# Minibinder variants against a YubB ferredoxin-like protein

The target was a YubB ferredoxin-like domain-containing protein from Bacillota. Its site comprised helical segments and neighbouring loops, faced by a 76-residue minibinder. Nothing was measured at the bench: structures and binding outcomes alike were computed.

Target sequence: MPIVQNILHVQGGSAQAAALFDFIADRRYGRGSVDLGRITPMPPWVYRQPTNLDLLAKYGEENCSRGWCLQNWGVDQNTLRPQKSAREYDGGTSVRFQTADRDVRELIRKLSLVFKDLYLDYLWASEDVGSLVGAAQYRDGEALIEFIPAPGSRAAIEKALDILGAKASDFGLAYNPTLGSYEYKGGVTNEQERSHPAGRNAHRVF

Starting binder, the first running best: SLIKIVSARLDEVEEKWNSGRMTYSLEDVLIMLEAIIYNLKNTPLGPDDDADERARYLRRAQALYARVAAAVRAAQ

## 1. Position 28

Changing aspartate 28 to phenylalanine was predicted to reduce binding sharply. From binder helix 2, Asp28 had formed a salt bridge with target Arg109 and leaned against target Leu113. The variant could not be placed reliably, perhaps because a bulky, neutral ring could not replace that charge pair.

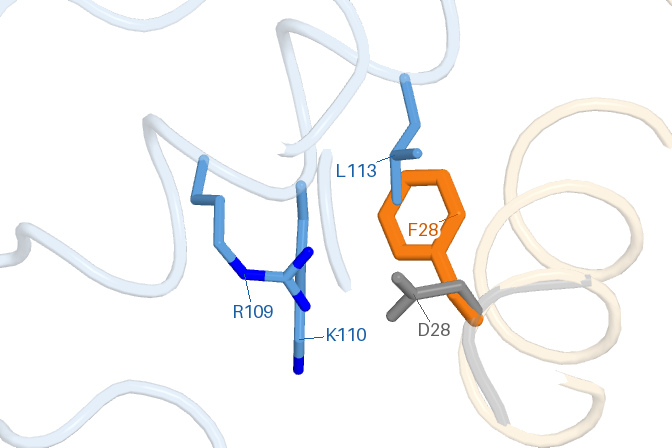
Aspartate 28 (old side chain, gray) to phenylalanine (new, orange), overlaid on the earlier pose beside target Arg109, Lys110 and Leu113 (blue). Dashes in these pictures mark polar contacts in a single prediction; a bond that most other predictions lack is treated as absent in the text.

## 2. Position 42

The predicted effect of asparagine 42 to tyrosine was neutral, and the edit was not kept. Both helix 2 residues made a backbone hydrogen bond to target Arg27, which probably depended little on the side chain.

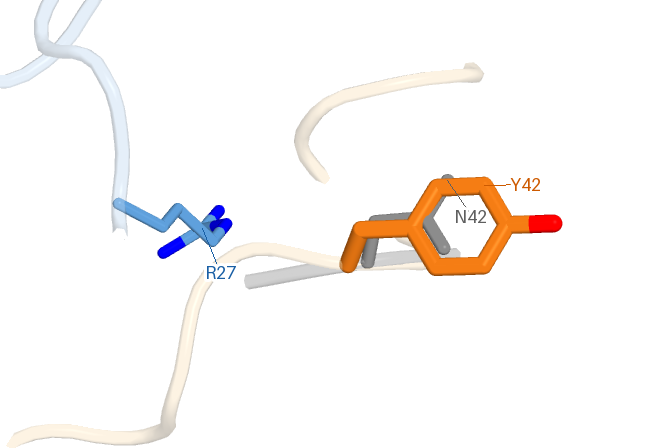
Asparagine 42 to tyrosine, beside target Arg27.

## 3. Positions 38 and 39

With tyrosine 38 changed to arginine and asparagine 39 to histidine, the binder was expected to bind better, and it became the running best. On helix 2, the new arginine retained contact with target Pro41 and hydrogen-bonded to the backbone of target Arg38, although this brought like charges together. Binder His39 still touched target Phe23 but lacked the asparagine's hydrogen bond to target Arg38. This variant alone could not apportion the credit.

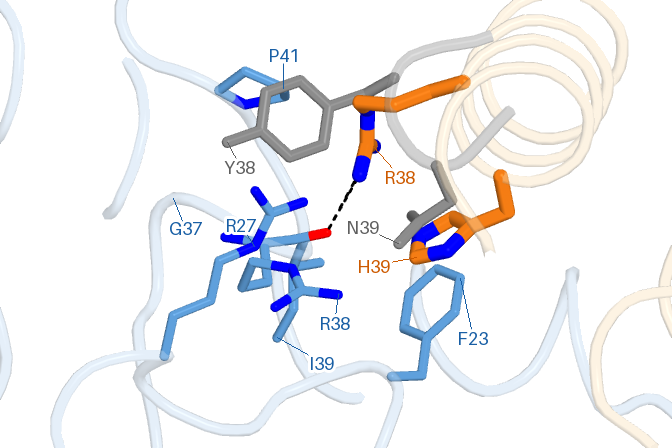
Tyrosine 38 to arginine and asparagine 39 to histidine, near target Phe23, Arg38 and Pro41.

## 4. Position 12

Glutamate 12 to lysine looked like a large step backward in predicted binding. On binder helix 1, Glu12 had paired with target Lys116, despite lying near target Asp117. Reversing the charge left no dependable complex, possibly through repulsion between the lysines.

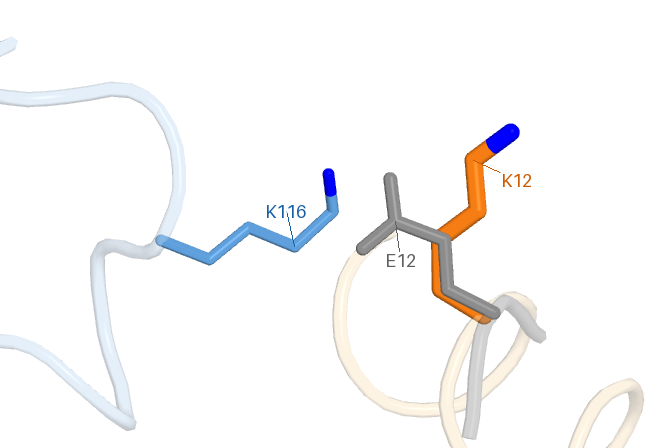
Glutamate 12 to lysine, beside target Lys116.

## 5. Position 38

Once binder arginine 38 was returned to tyrosine, the modelled interaction strengthened, giving a new running best. The ring lay against target Arg38 and Pro41, presumably relieving charge repulsion, and binder His39 gained a hydrogen bond to the backbone of target Arg38. Only His39 now differed from the start, so the net improvement belonged to it.

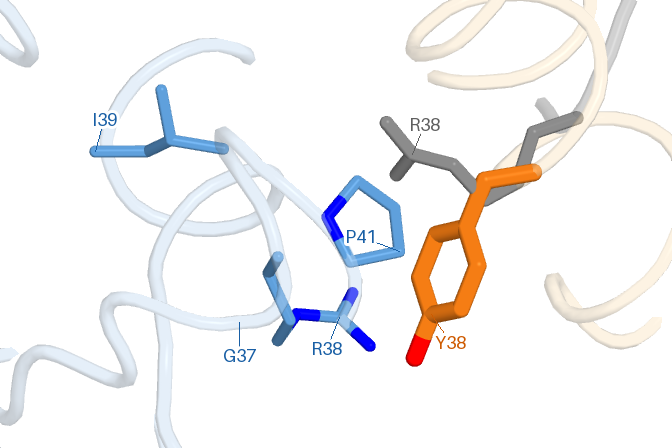
Binder arginine 38 to tyrosine, near target Arg38 and Pro41.

## 6. Positions 32 and 42

Methionine 32 to valine with asparagine 42 to aspartate was predicted to leave binding about the same, and neither was kept. On binder helix 2, Val32 preserved the contact with target Leu113, while Asp42 added salt bridges to target Arg27 and Arg38. The contacts did not explain why no gain followed.

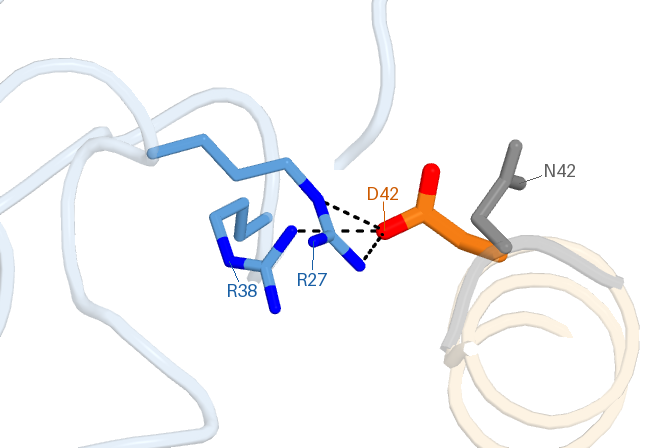
Asparagine 42 to aspartate, beside target Arg27 and Arg38.

## 7. Positions 28 and 39

The computed effect of aspartate 28 to tryptophan with histidine 39 to phenylalanine was a large reduction in binding. No convincing arrangement emerged. The edits removed the groups that had bonded to target Arg109 and the backbone of target Arg38, and either loss could have mattered.

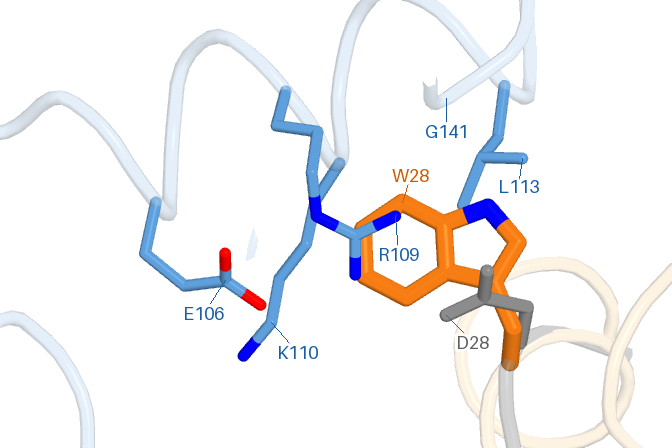
Aspartate 28 to tryptophan, overlaid on the earlier pose near target Arg109, Lys110 and Leu113.

## 8. Positions 2 and 9

With leucine 2 changed to lysine and arginine 9 to glutamine, expected binding was far worse, and the binder's placement became uncertain. On helix 1, the leucine had covered target Asp22 and Phe23. The arginine had paired with target Asp140, hydrogen-bonded to the backbone of target Leu113 and lain along target Val114 and Lys116. Glutamine offered neither its charge nor its reach.

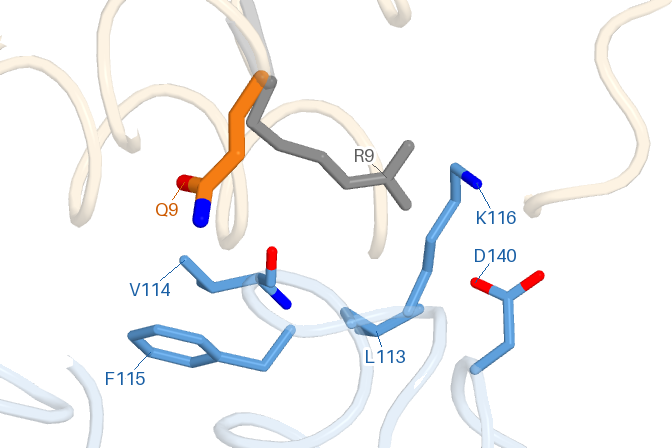
Arginine 9 to glutamine, overlaid on the earlier pose near target Leu113, Val114, Lys116 and Asp140.

## 9. Positions 12 and 32

Glutamate 12 to tyrosine with methionine 32 to tyrosine looked like a major setback in the prediction, yielding no trustworthy complex. In the running best, the glutamate only grazed target Lys116, while the methionine rested on target Leu113. A rigid ring may have fitted poorly at position 32, though neither edit was isolated.

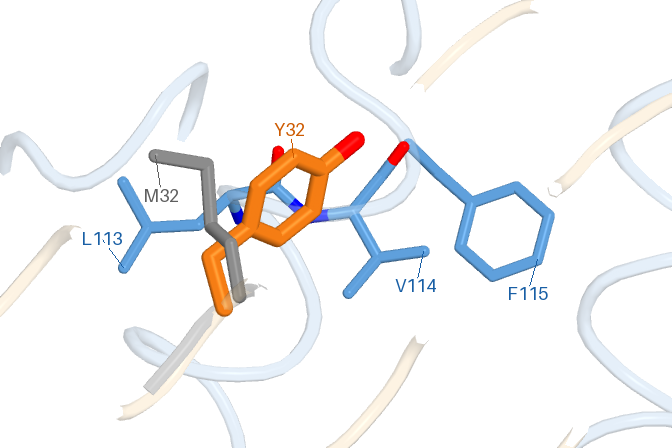
Methionine 32 to tyrosine, overlaid on the earlier pose near target Leu113, Val114 and Phe115.

## 10. Position 2

Once leucine 2 was changed to phenylalanine, the modelled interaction was badly undermined. The ring still met target Asp22 and Phe23, while binder Arg9 lost contact with target Val114. Extra bulk may have nudged helix 1, but these changes hardly explained so large a drop.

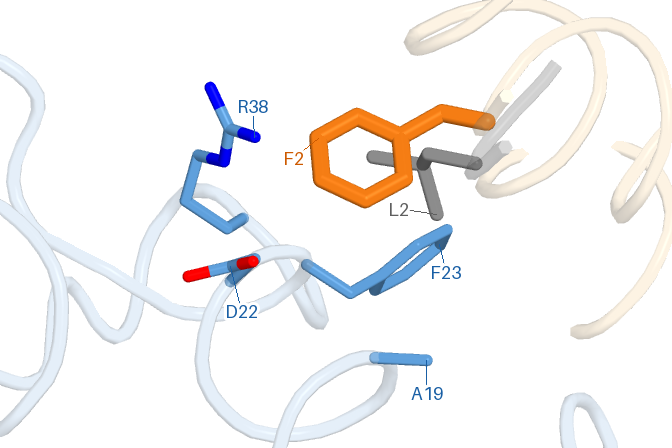
Leucine 2 to phenylalanine, beside target Asp22 and Phe23.

## 11. Positions 2 and 31

Leucine 2 to lysine with isoleucine 31 to methionine was predicted to weaken binding greatly. The lysine reached target Ala19 and formed a salt bridge with target Asp22, but left target Phe23. On helix 2, the methionine touched target Lys110 as isoleucine had. The new charge pair apparently could not offset what was lost.

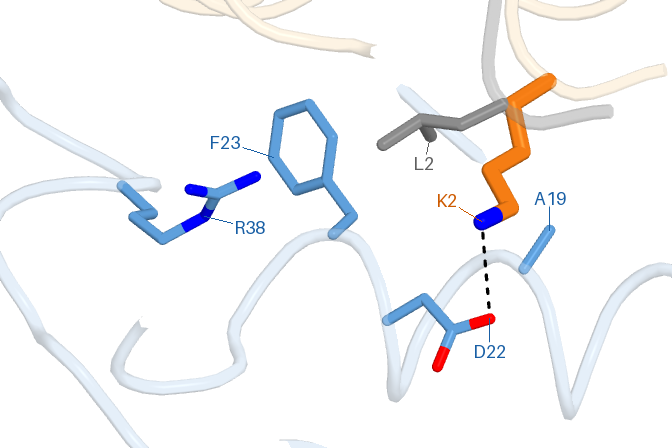
Leucine 2 to lysine, near target Ala19, Asp22 and Phe23.

## 12. Position 2

Against the running best, the predicted effect of leucine 2 to lysine alone was a large reduction in binding. Here lysine touched target Asp22 and Phe23 and hydrogen-bonded to the former's backbone, while binder Glu34 lost contact with target Pro41. This edit could thus have sufficed for the declines in variants 8 and 11. With phenylalanine also disfavored, the position seemed to prefer a compact, nonpolar side chain.

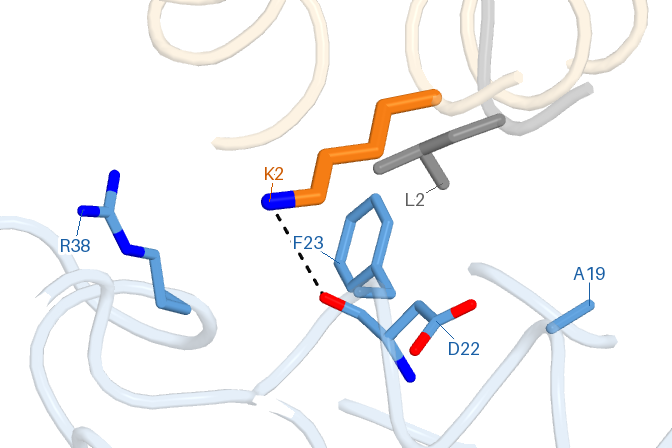
Leucine 2 to lysine, beside target Asp22 and Phe23.

## 13. Positions 9 and 24

With arginine 9 changed to leucine and tyrosine 24 to phenylalanine, the binder was expected to bind far worse, and its position was unresolved. From a binder loop, Tyr24 had touched target Leu113 and hydrogen-bonded to target Asp140. Removing both its hydroxyl and the arginine's charge probably deprived that carboxylate of polar partners.

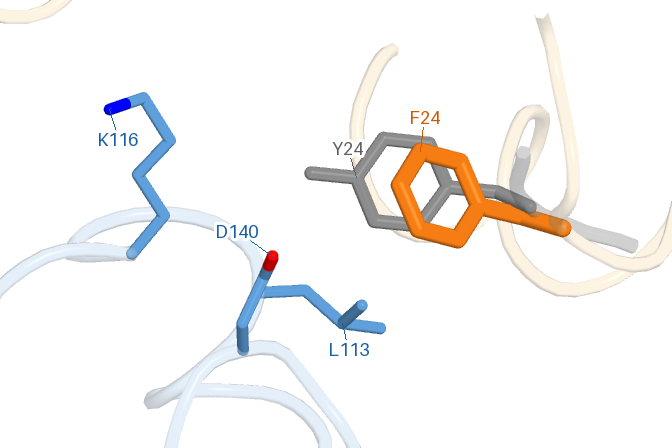
Tyrosine 24 to phenylalanine, overlaid on the earlier pose near target Leu113, Lys116 and Asp140.

## 14. Positions 32 and 35

Methionine 32 to isoleucine with alanine 35 to glutamine looked like an improvement in predicted binding, and the variant became the running best. On helix 2, the alanine had only brushed target Phe23, Ile39 and Val114. The longer glutamine settled against the latter two and hydrogen-bonded to the backbone of target Lys110. Binder Ile32 maintained the contact with target Leu113, now joined by binder Ile31. Fuller packing plausibly helped, but neither edit was tested alone.

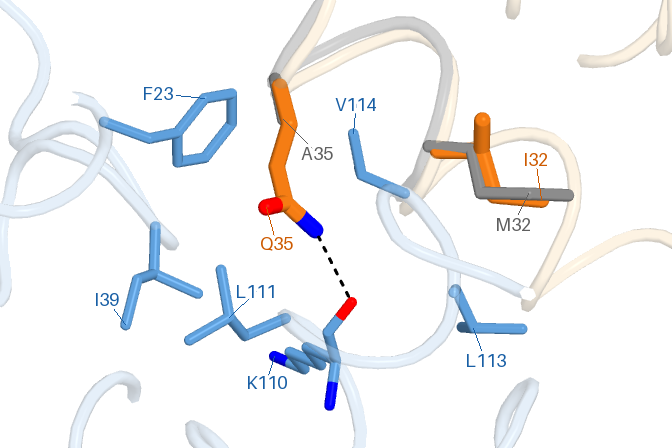
Alanine 35 to glutamine and methionine 32 to isoleucine, near target Ile39, Lys110, Leu113 and Val114.

## 15. Positions 34 and 39

Once glutamate 34 and histidine 39 were each changed to tyrosine, the computed interaction weakened greatly. On binder helix 2, Tyr34 still met target Pro41, and Tyr39 added a hydrogen bond to the backbone of target Phe23. Binder Gln35, however, traded packing against target Ile39 for a bond to its backbone, and binder Leu2 and Arg9 lost contact with target Asp22 and Val114, respectively. The larger rings may have disturbed the fit.

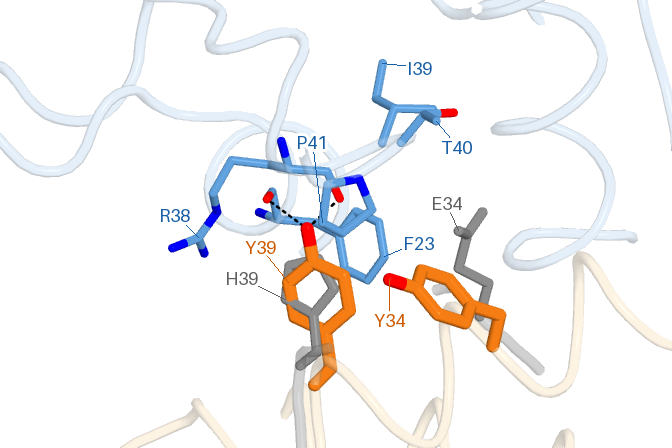
Histidine 39 and glutamate 34 to tyrosine, near target Phe23, Arg38 and Pro41.

## 16. Position 32

Isoleucine 32 to tryptophan was predicted to reduce binding severely, leaving no credible docking. Methionine, valine and isoleucine had all fitted against target Leu113, whereas both variants with a ring here fared badly, suggesting limited room.

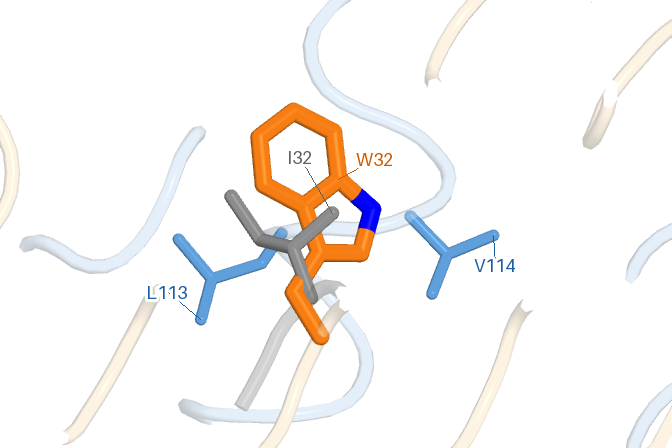
Isoleucine 32 to tryptophan, beside target Leu113 and Val114.

## 17. Positions 9 and 39

The modelled effect of arginine 9 to glutamate with histidine 39 to aspartate was a large loss of binding, with no well-defined complex. Glutamate would probably repel target Asp140 and could not donate the arginine's hydrogen bonds to the backbone of target Leu113 and Val114. Aspartate lacked the ring that had rested against target Phe23 and Arg38. Their separate costs remained unknown.

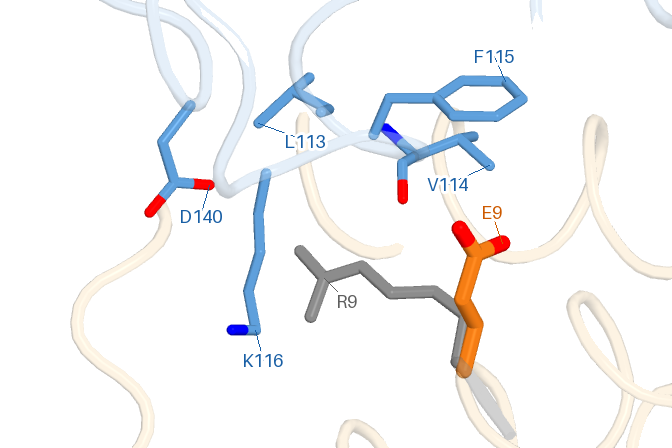
Arginine 9 to glutamate, overlaid on the earlier pose near target Leu113, Val114 and Asp140.

## What the predictions favored

Variant 14 was the overall best. Carrying methionine 32 to isoleucine, alanine 35 to glutamine and asparagine 39 to histidine, it had a confidently modelled interface and far better predicted binding than the start.

Final binder: SLIKIVSARLDEVEEKWNSGRMTYSLEDVLIILEQIIYHLKNTPLGPDDDADERARYLRRAQALYARVAAAVRAAQ

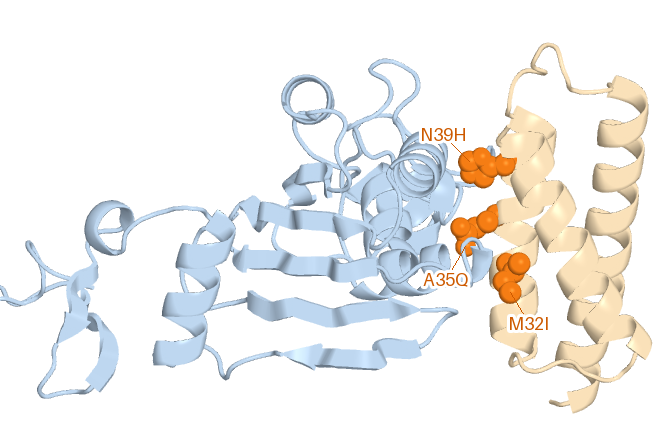
The final complex, with the target pale blue, the binder pale orange and side chains differing from the start as orange spheres.

The predictions favored matched charges around a nonpolar patch. Binder Asp28 paired with target Arg109, while binder Arg9 and Tyr24 offered a positive charge and a hydroxyl to target Asp140. Aliphatic side chains supplied packing: binder Leu2 against target Phe23, binder Ile5 against target Phe115, and binder Ile31 and Ile32 against target Leu113. Along binder helix 2, Gln35 and His39 combined packing with hydrogen bonds to the target's backbone, and tyrosine suited position 38 better than arginine.

On the binder, the predictions argued against aromatic rings at positions 2, 28 and 32, and lysine at 2 or 12. Every variant replacing Arg9 also fared badly, though each carried a second edit. Position 42 appeared tolerant, and extra salt bridges or hydrogen bonds did not guarantee better predicted binding.